Scientist: How does an antibody grip a surface where hydrophobic side chains and backbone groups lie among charged residues? The target is a polymerase nucleotidyl transferase domain-containing protein.

Target sequence: MTSVTVFWLDADLVRERLRAVVERLADDQNVLRVVLFGSFAEGRAVPGSDLDIMIVLAHDERPLLERVSAYLTYFSGIGIGVDLFPYTASELGNPLARRAAETGTVLFSR

Starting antibody Fv: VH: QITLKESGPTLVKPTQTLTLTCTFSGFSLSEELVGVSWIRQPPGKALEWLALIWSSDIKLNNPSLKSRLTVTKDTSKNQVVLTMTNMDPVDTATYYCARVLPWNYFDYWGQGTLVTVSS VL: DIQMTQSPSSLSTSVGDRVTITCRASQGVFANFAWYQQKPGKAPKLLIYEAHSLQSGVASRFSGSGSGTDFTFTISSLQPEDVATYFCQQNAYDTWTFGQGTKLEIK

The two are predicted to dock like this:
């Protein structure tokens, strides 16, 4: 019997699906960097963990929630929860961005 | 000018604890996103990442060694200290410290210090 | 752990030749990849980071490419001062590993 933990926390499947999403994000010239951080980047993900994704944008004047709505569409069908942080390069002076820079995995950099 | 230099014993006996100090200049662990990492290279073998500590005091250890490794910093002295317990002859290597930048690459390295573990 | 397979293990060629060194990661690492140069008795020197970005102060004859699992390091025209051992490195996730090195010599 495959345990529920092993069944849904397939690191290779998560990485494969992220690669596909990142390829689509890379086509947007406004996207400067995509970073996976948090439990999946730190090797401590468990069943129920969300992906923590920071997207570094060249510019975006929209409120954060509107950016989240727009960029979450790239993650449609990924099959795991996503916490998305679409910040401009000038907005990276916050604790989440610091954590991403220290312990994150860069999925794309322009 | 960024520099790092490793110091500590060059010979230890099996089961002893190794303590190495990295003394650096040209940057500080008190302000920006930088860290210091320890890497070793056994004679004739690949480099092996050991541990790092960020200016934020976040620490990462190589999972295969993490029970043996402790990394600490003294920001006022521009020093980072590695402690490695229960040394064995297979731990004979050149030990380097290096600066870590955001997104985790090592841009400046010390010259390294050879540590020999033998009876 | 993500294993790095670097080839060739050694290479002897002539000044002016194009040099190509490859690394393969056992799992995808995206662009979390770097190349280092180490001369005998000296510290490693970072040449390429994020798979393709040239470190400041590094000569433009050095380049890197690739993503995922397959990475290539190139010296466009070998110079005498390029005699060294070259290492690849992946820095994805929580385990960071190096290739075994390629010793480059001039015949």

Colleague: It has to match both shape and polarity. Every structure here is modelled, and every binding outcome is a prediction from that model, not a measurement. Numbering runs sequentially along each chain.

Scientist: What do heavy-chain Trp54Arg and light-chain Asn32Phe do together?

Colleague: The mutant is a far poorer predicted binder than the start. Originally, Trp54 in CDR-H2 lies against target Glu102 and hydrogen-bonds to its backbone, while Asn32 in CDR-L1 does likewise with target Val106. The mutant cannot be placed reliably, so its contacts are unknown.

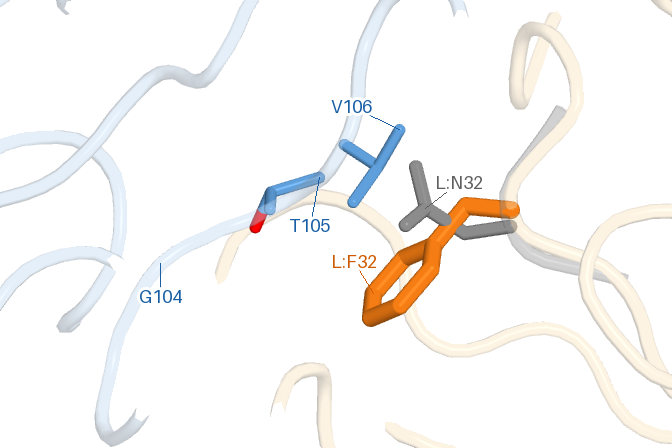
Light-chain Asn32Phe, with the old side chain gray, the new one orange, and target Gly104, Thr105 and Val106 blue. Dashes in these pictures mark polar contacts in a single prediction; a bond that most other predictions lack is treated as absent in the text.

Scientist: And light-chain Gln27Glu with Phe30Glu?

Colleague: This is also a far poorer predicted binder. In the starting CDR-L1, Gln27 hydrogen-bonds to target Arg15, and Phe30 rests on target Leu18, Arg19 and Leu107. No dependable pose emerges. Despite the nearby arginines, putting a charge against those leucines is plausibly costly.

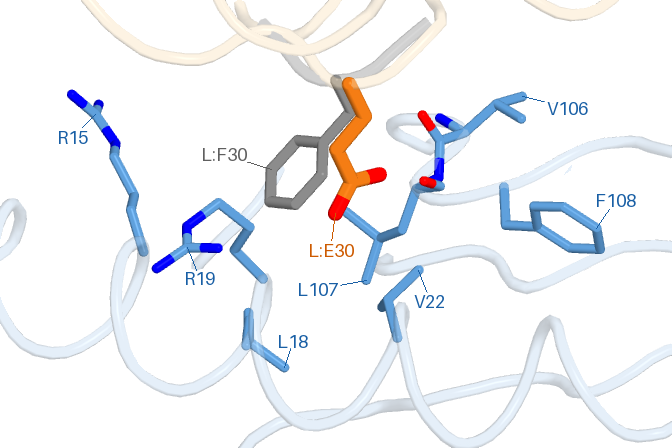
Light-chain Phe30Glu, overlaid on the earlier pose, near target Leu18, Arg19 and Leu107.

Scientist: What about light-chain Asp94Asn?

Colleague: It gives a better predicted binder and becomes the running best. The aspartate in CDR-L3 sits against target Glu42, whereas asparagine hydrogen-bonds to the backbone of target Ala41 and Thr103. The neutral amide probably relieves repulsion between the two acids.

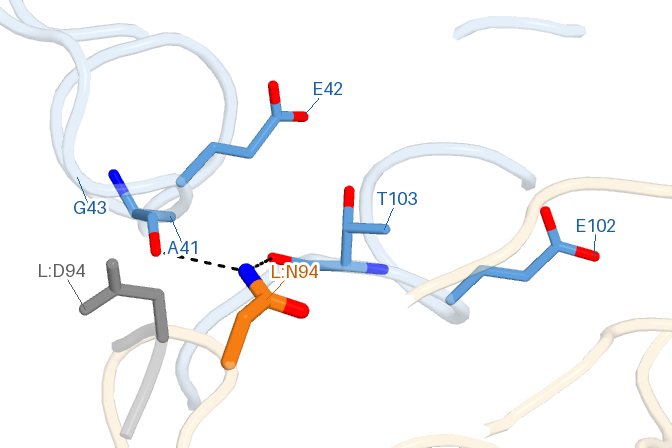
Light-chain Asp94Asn beside target Ala41, Glu42 and Thr103.

Scientist: On that background, heavy-chain Pro102Leu?

Colleague: That makes a poorer predicted binder. Proline in CDR-H3 only grazes target Ala101. Leucine makes fuller contact, but heavy-chain Trp103 loses its backbone hydrogen bond to that alanine, and heavy-chain Ser55 loses its bond to target Arg98. Proline's rigidity may hold the loop in shape.

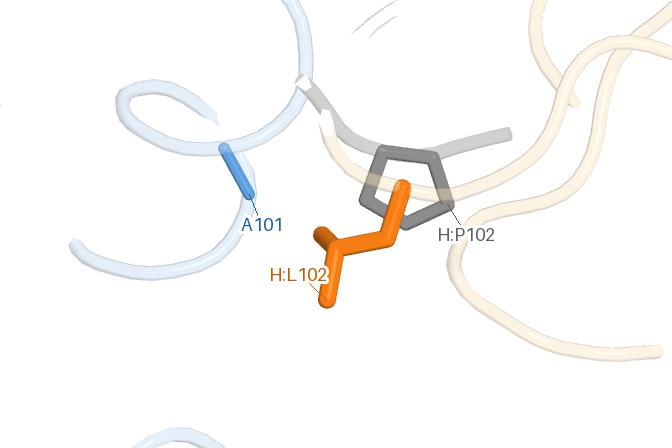
Heavy-chain Pro102Leu beside target Ala101.

Scientist: How about heavy-chain Ser56Arg with light-chain Phe30Tyr?

Colleague: The result is a far poorer predicted binder. In the running best, Ser56 in CDR-H2 touches target Arg98 and hydrogen-bonds to target Glu102, while Phe30 meets target Arg19 and Leu107. The mutant's placement is uncertain. Arginine could repel Arg98, or tyrosine's hydroxyl could be awkward to bury; the pair cannot separate these possibilities.

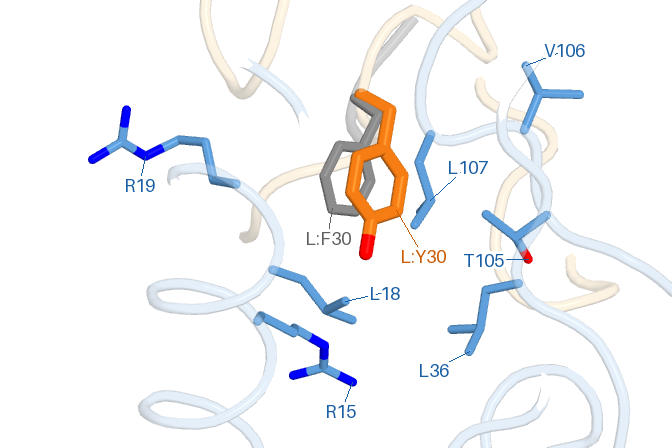
Light-chain Phe30Tyr, overlaid on the earlier pose, near target Leu18, Arg19 and Leu107.

Scientist: And heavy-chain Ile58Lys with Trp103Tyr?

Colleague: Together they make a better predicted binder, and both carry forward. Lys58 in CDR-H2 touches target Thr103, as isoleucine does. Tyr103 in CDR-H3 gives up target Ala100 but keeps target Arg33, Val35, Ala101 and Val106, including the backbone bond. Elsewhere, light-chain His52 gains a hydrogen bond to the backbone of target Ser109. The contacts don't clearly explain the gain, and neither edit can take sole credit.

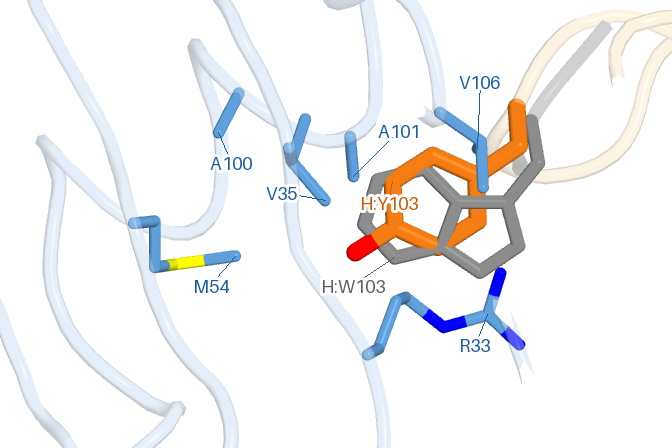
Heavy-chain Trp103Tyr among target Arg33, Val35, Ala101 and Val106.

Scientist: What happens with light-chain Glu50Lys and Asn94Ser?

Colleague: They yield a far poorer predicted binder. Glu50 in CDR-L2 forms a salt bridge with target Arg33 and a hydrogen bond with target Ser109, while Asn94 bonds to the target backbone. In the mutant, the antibody shifts and neither new residue holds a consistent contact. Lysine facing arginine may turn attraction into repulsion.

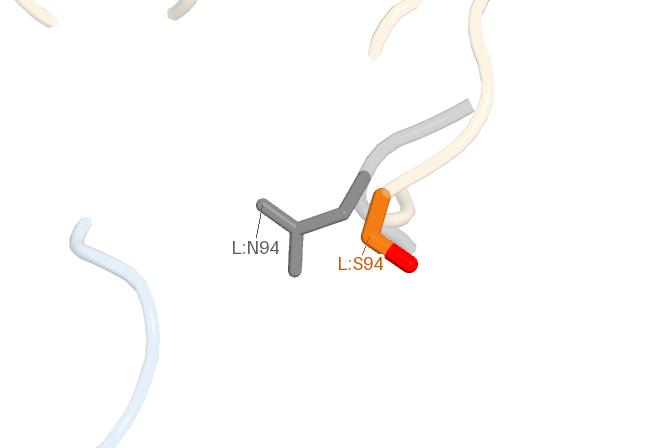
Light-chain Asn94Ser, with the old binder overlaid on the new pose and no target residue near enough to draw.

Scientist: And heavy-chain Ser56Phe?

Colleague: Again the mutant is a far poorer predicted binder, with no trustworthy pose. Phenylalanine cannot supply serine's hydrogen bond to target Glu102. Taken with the arginine mutant, this suggests a position suited to something small and polar.

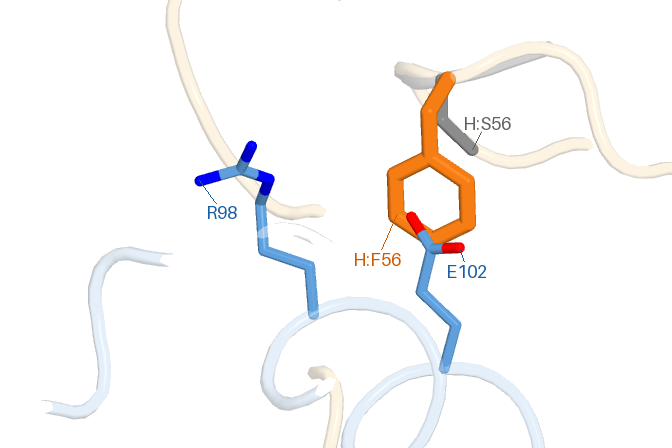
Heavy-chain Ser56Phe, overlaid on the earlier pose, near target Arg98 and Glu102.

Scientist: What does light-chain Asn32Phe do alone?

Colleague: It suffices to make a far poorer predicted binder. Asparagine lies close against target Thr105 and Val106, bonding to the latter's backbone. A ring probably cannot fit there, though no reliable structure confirms a clash.

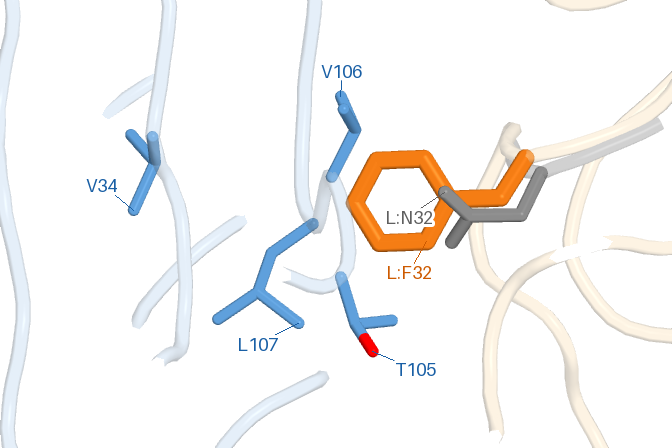
Light-chain Asn32Phe, overlaid on the earlier pose, near target Thr105, Val106 and Leu107.

Scientist: How does light-chain Tyr93Phe fare?

Colleague: It is a comparable predicted binder, so tyrosine stays. This CDR-L3 residue loses its hydrogen bond to target Arg15 but keeps its ring packing and its backbone bond to target Thr105. The backbone of light-chain Gly28 picks up Arg15, perhaps compensating.

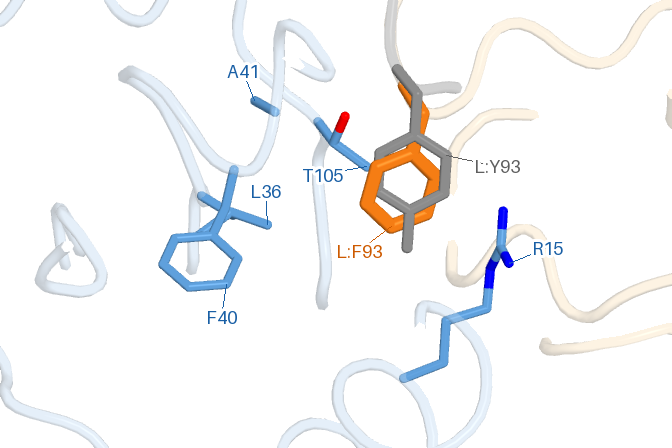
Light-chain Tyr93Phe among target Arg15, Leu36, Ala41 and Thr105.

Scientist: And light-chain Asn32Ala?

Colleague: That gives a far better predicted binder, the new running best. Asparagine's packing and side-chain hydrogen bond give way to a backbone-to-backbone bond with target Val106. Light-chain Ala31 and Glu50 now also press against Val106, and light-chain Phe30 reaches target Leu18. A small side chain seems to let the loop settle against the target strand, which also fits the phenylalanine result.

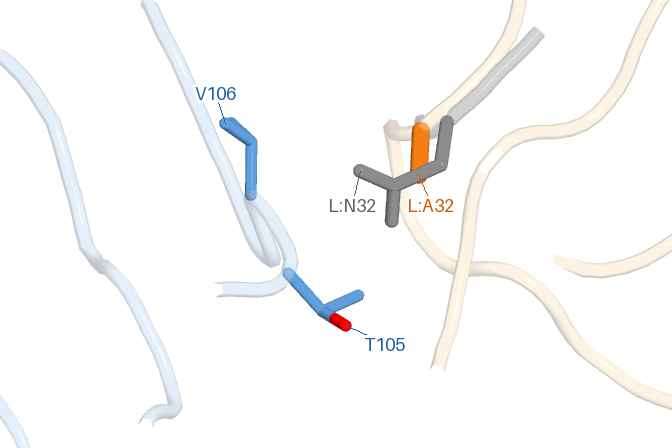
Light-chain Asn32Ala beside target Thr105 and Val106.

Scientist: What about heavy-chain Tyr103Phe?

Colleague: Predicted binding is about unchanged, and the edit is not kept. Phenylalanine retains tyrosine's contacts and adds target Met54, suggesting that the ring matters more than the hydroxyl.

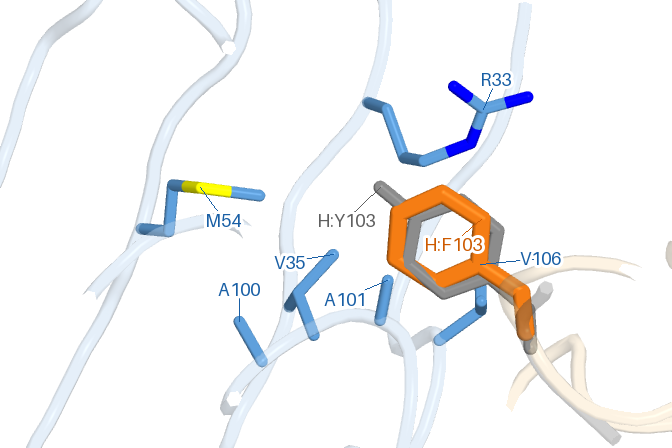
Heavy-chain Tyr103Phe among target Arg33, Val35, Met54 and Val106.

Scientist: And light-chain Glu50Met with Tyr93His?

Colleague: This mutant is a poorer predicted binder. Methionine still touches target Arg33, Val106 and Ser109, but without glutamate's salt bridge or hydrogen bond. Histidine keeps the backbone bond to target Thr105 but loses the packing against target Arg15. Either loss could contribute.

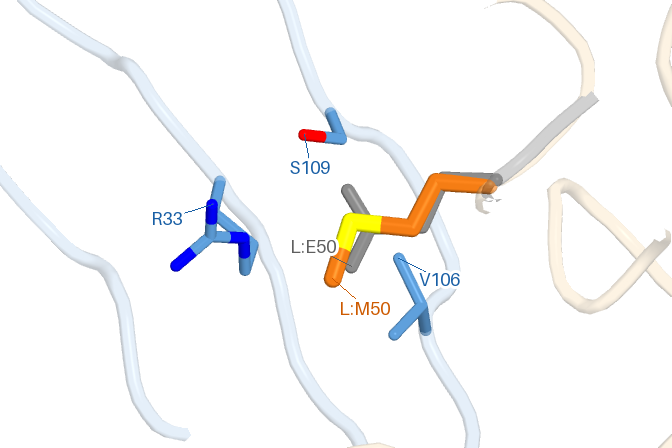
Light-chain Glu50Met beside target Arg33, Val106 and Ser109.

Scientist: What does light-chain Ala31Val do?

Colleague: It makes a similar predicted binder, so alanine remains. Valine in CDR-L1 adds contact with target Phe108, but light-chain positions 31 and 32 lose their backbone bonds to target Val106. The changes may cancel.

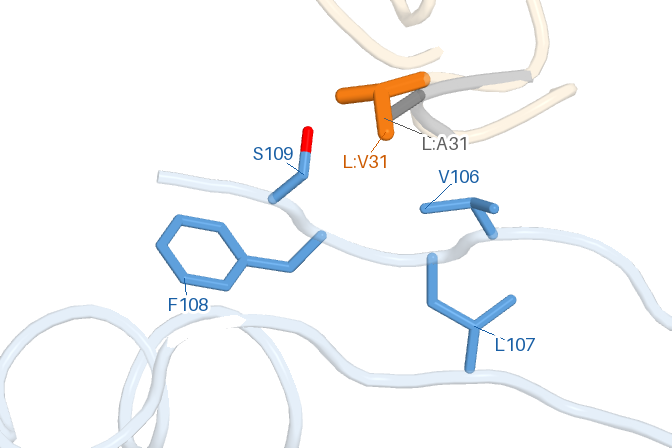
Light-chain Ala31Val beside target Val106 and Phe108.

Scientist: And light-chain Asn94Ser alone?

Colleague: It is an about equal predicted binder, and asparagine stays. Serine trades contacts with target Glu42 and Thr103 for hydrogen bonds to the backbone of target Ala41. This points to Glu50Lys as the damaging edit in the earlier pair, although the background differs.

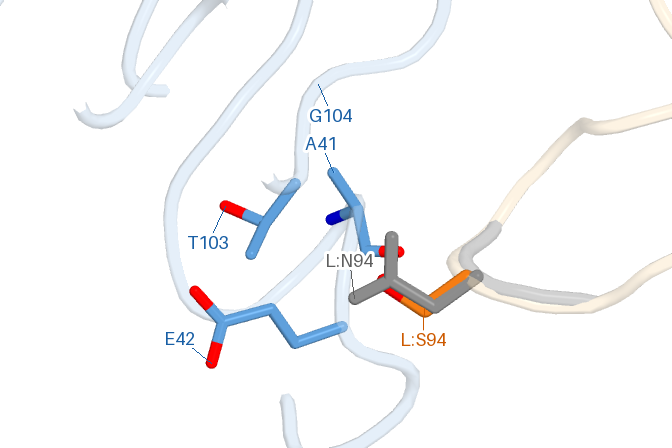
Light-chain Asn94Ser near target Ala41, Glu42 and Thr103.

Scientist: Which design is best overall?

Colleague: The one carrying heavy-chain Ile58Lys and Trp103Tyr with light-chain Asn32Ala and Asp94Asn. It is a far better predicted binder than the start, with a confidently modelled interface.

Its sequence: VH: QITLKESGPTLVKPTQTLTLTCTFSGFSLSEELVGVSWIRQPPGKALEWLALIWSSDKKLNNPSLKSRLTVTKDTSKNQVVLTMTNMDPVDTATYYCARVLPYNYFDYWGQGTLVTVSS VL: DIQMTQSPSSLSTSVGDRVTITCRASQGVFAAFAWYQQKPGKAPKLLIYEAHSLQSGVASRFSGSGSGTDFTFTISSLQPEDVATYFCQQNAYNTWTFGQGTKLEIK

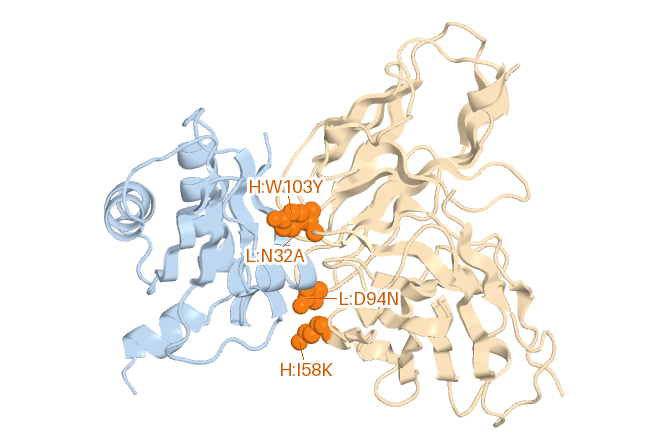
The whole final complex, with the target pale blue, the binder pale orange, and side chains that differ from the start as orange spheres.

Scientist: So what does this target want from a binder?

Colleague: The predictions favor backbone pairing with the target strand at Val106, helped by a small residue at light-chain 32. Around it, they favor aromatic rings at heavy-chain 103 and light-chain 93, where tyrosine and phenylalanine both serve, and a neutral polar residue at light-chain 94. They also support keeping heavy-chain Ser56 and Pro102. Heavy-chain Trp54, light-chain Phe30 and the salt bridge from light-chain Glu50 look worth preserving, though that evidence comes from paired edits. They disfavor bulk at light-chain 32 or heavy-chain 56, an acid beside target Glu42, and probably a positive charge facing target Arg33.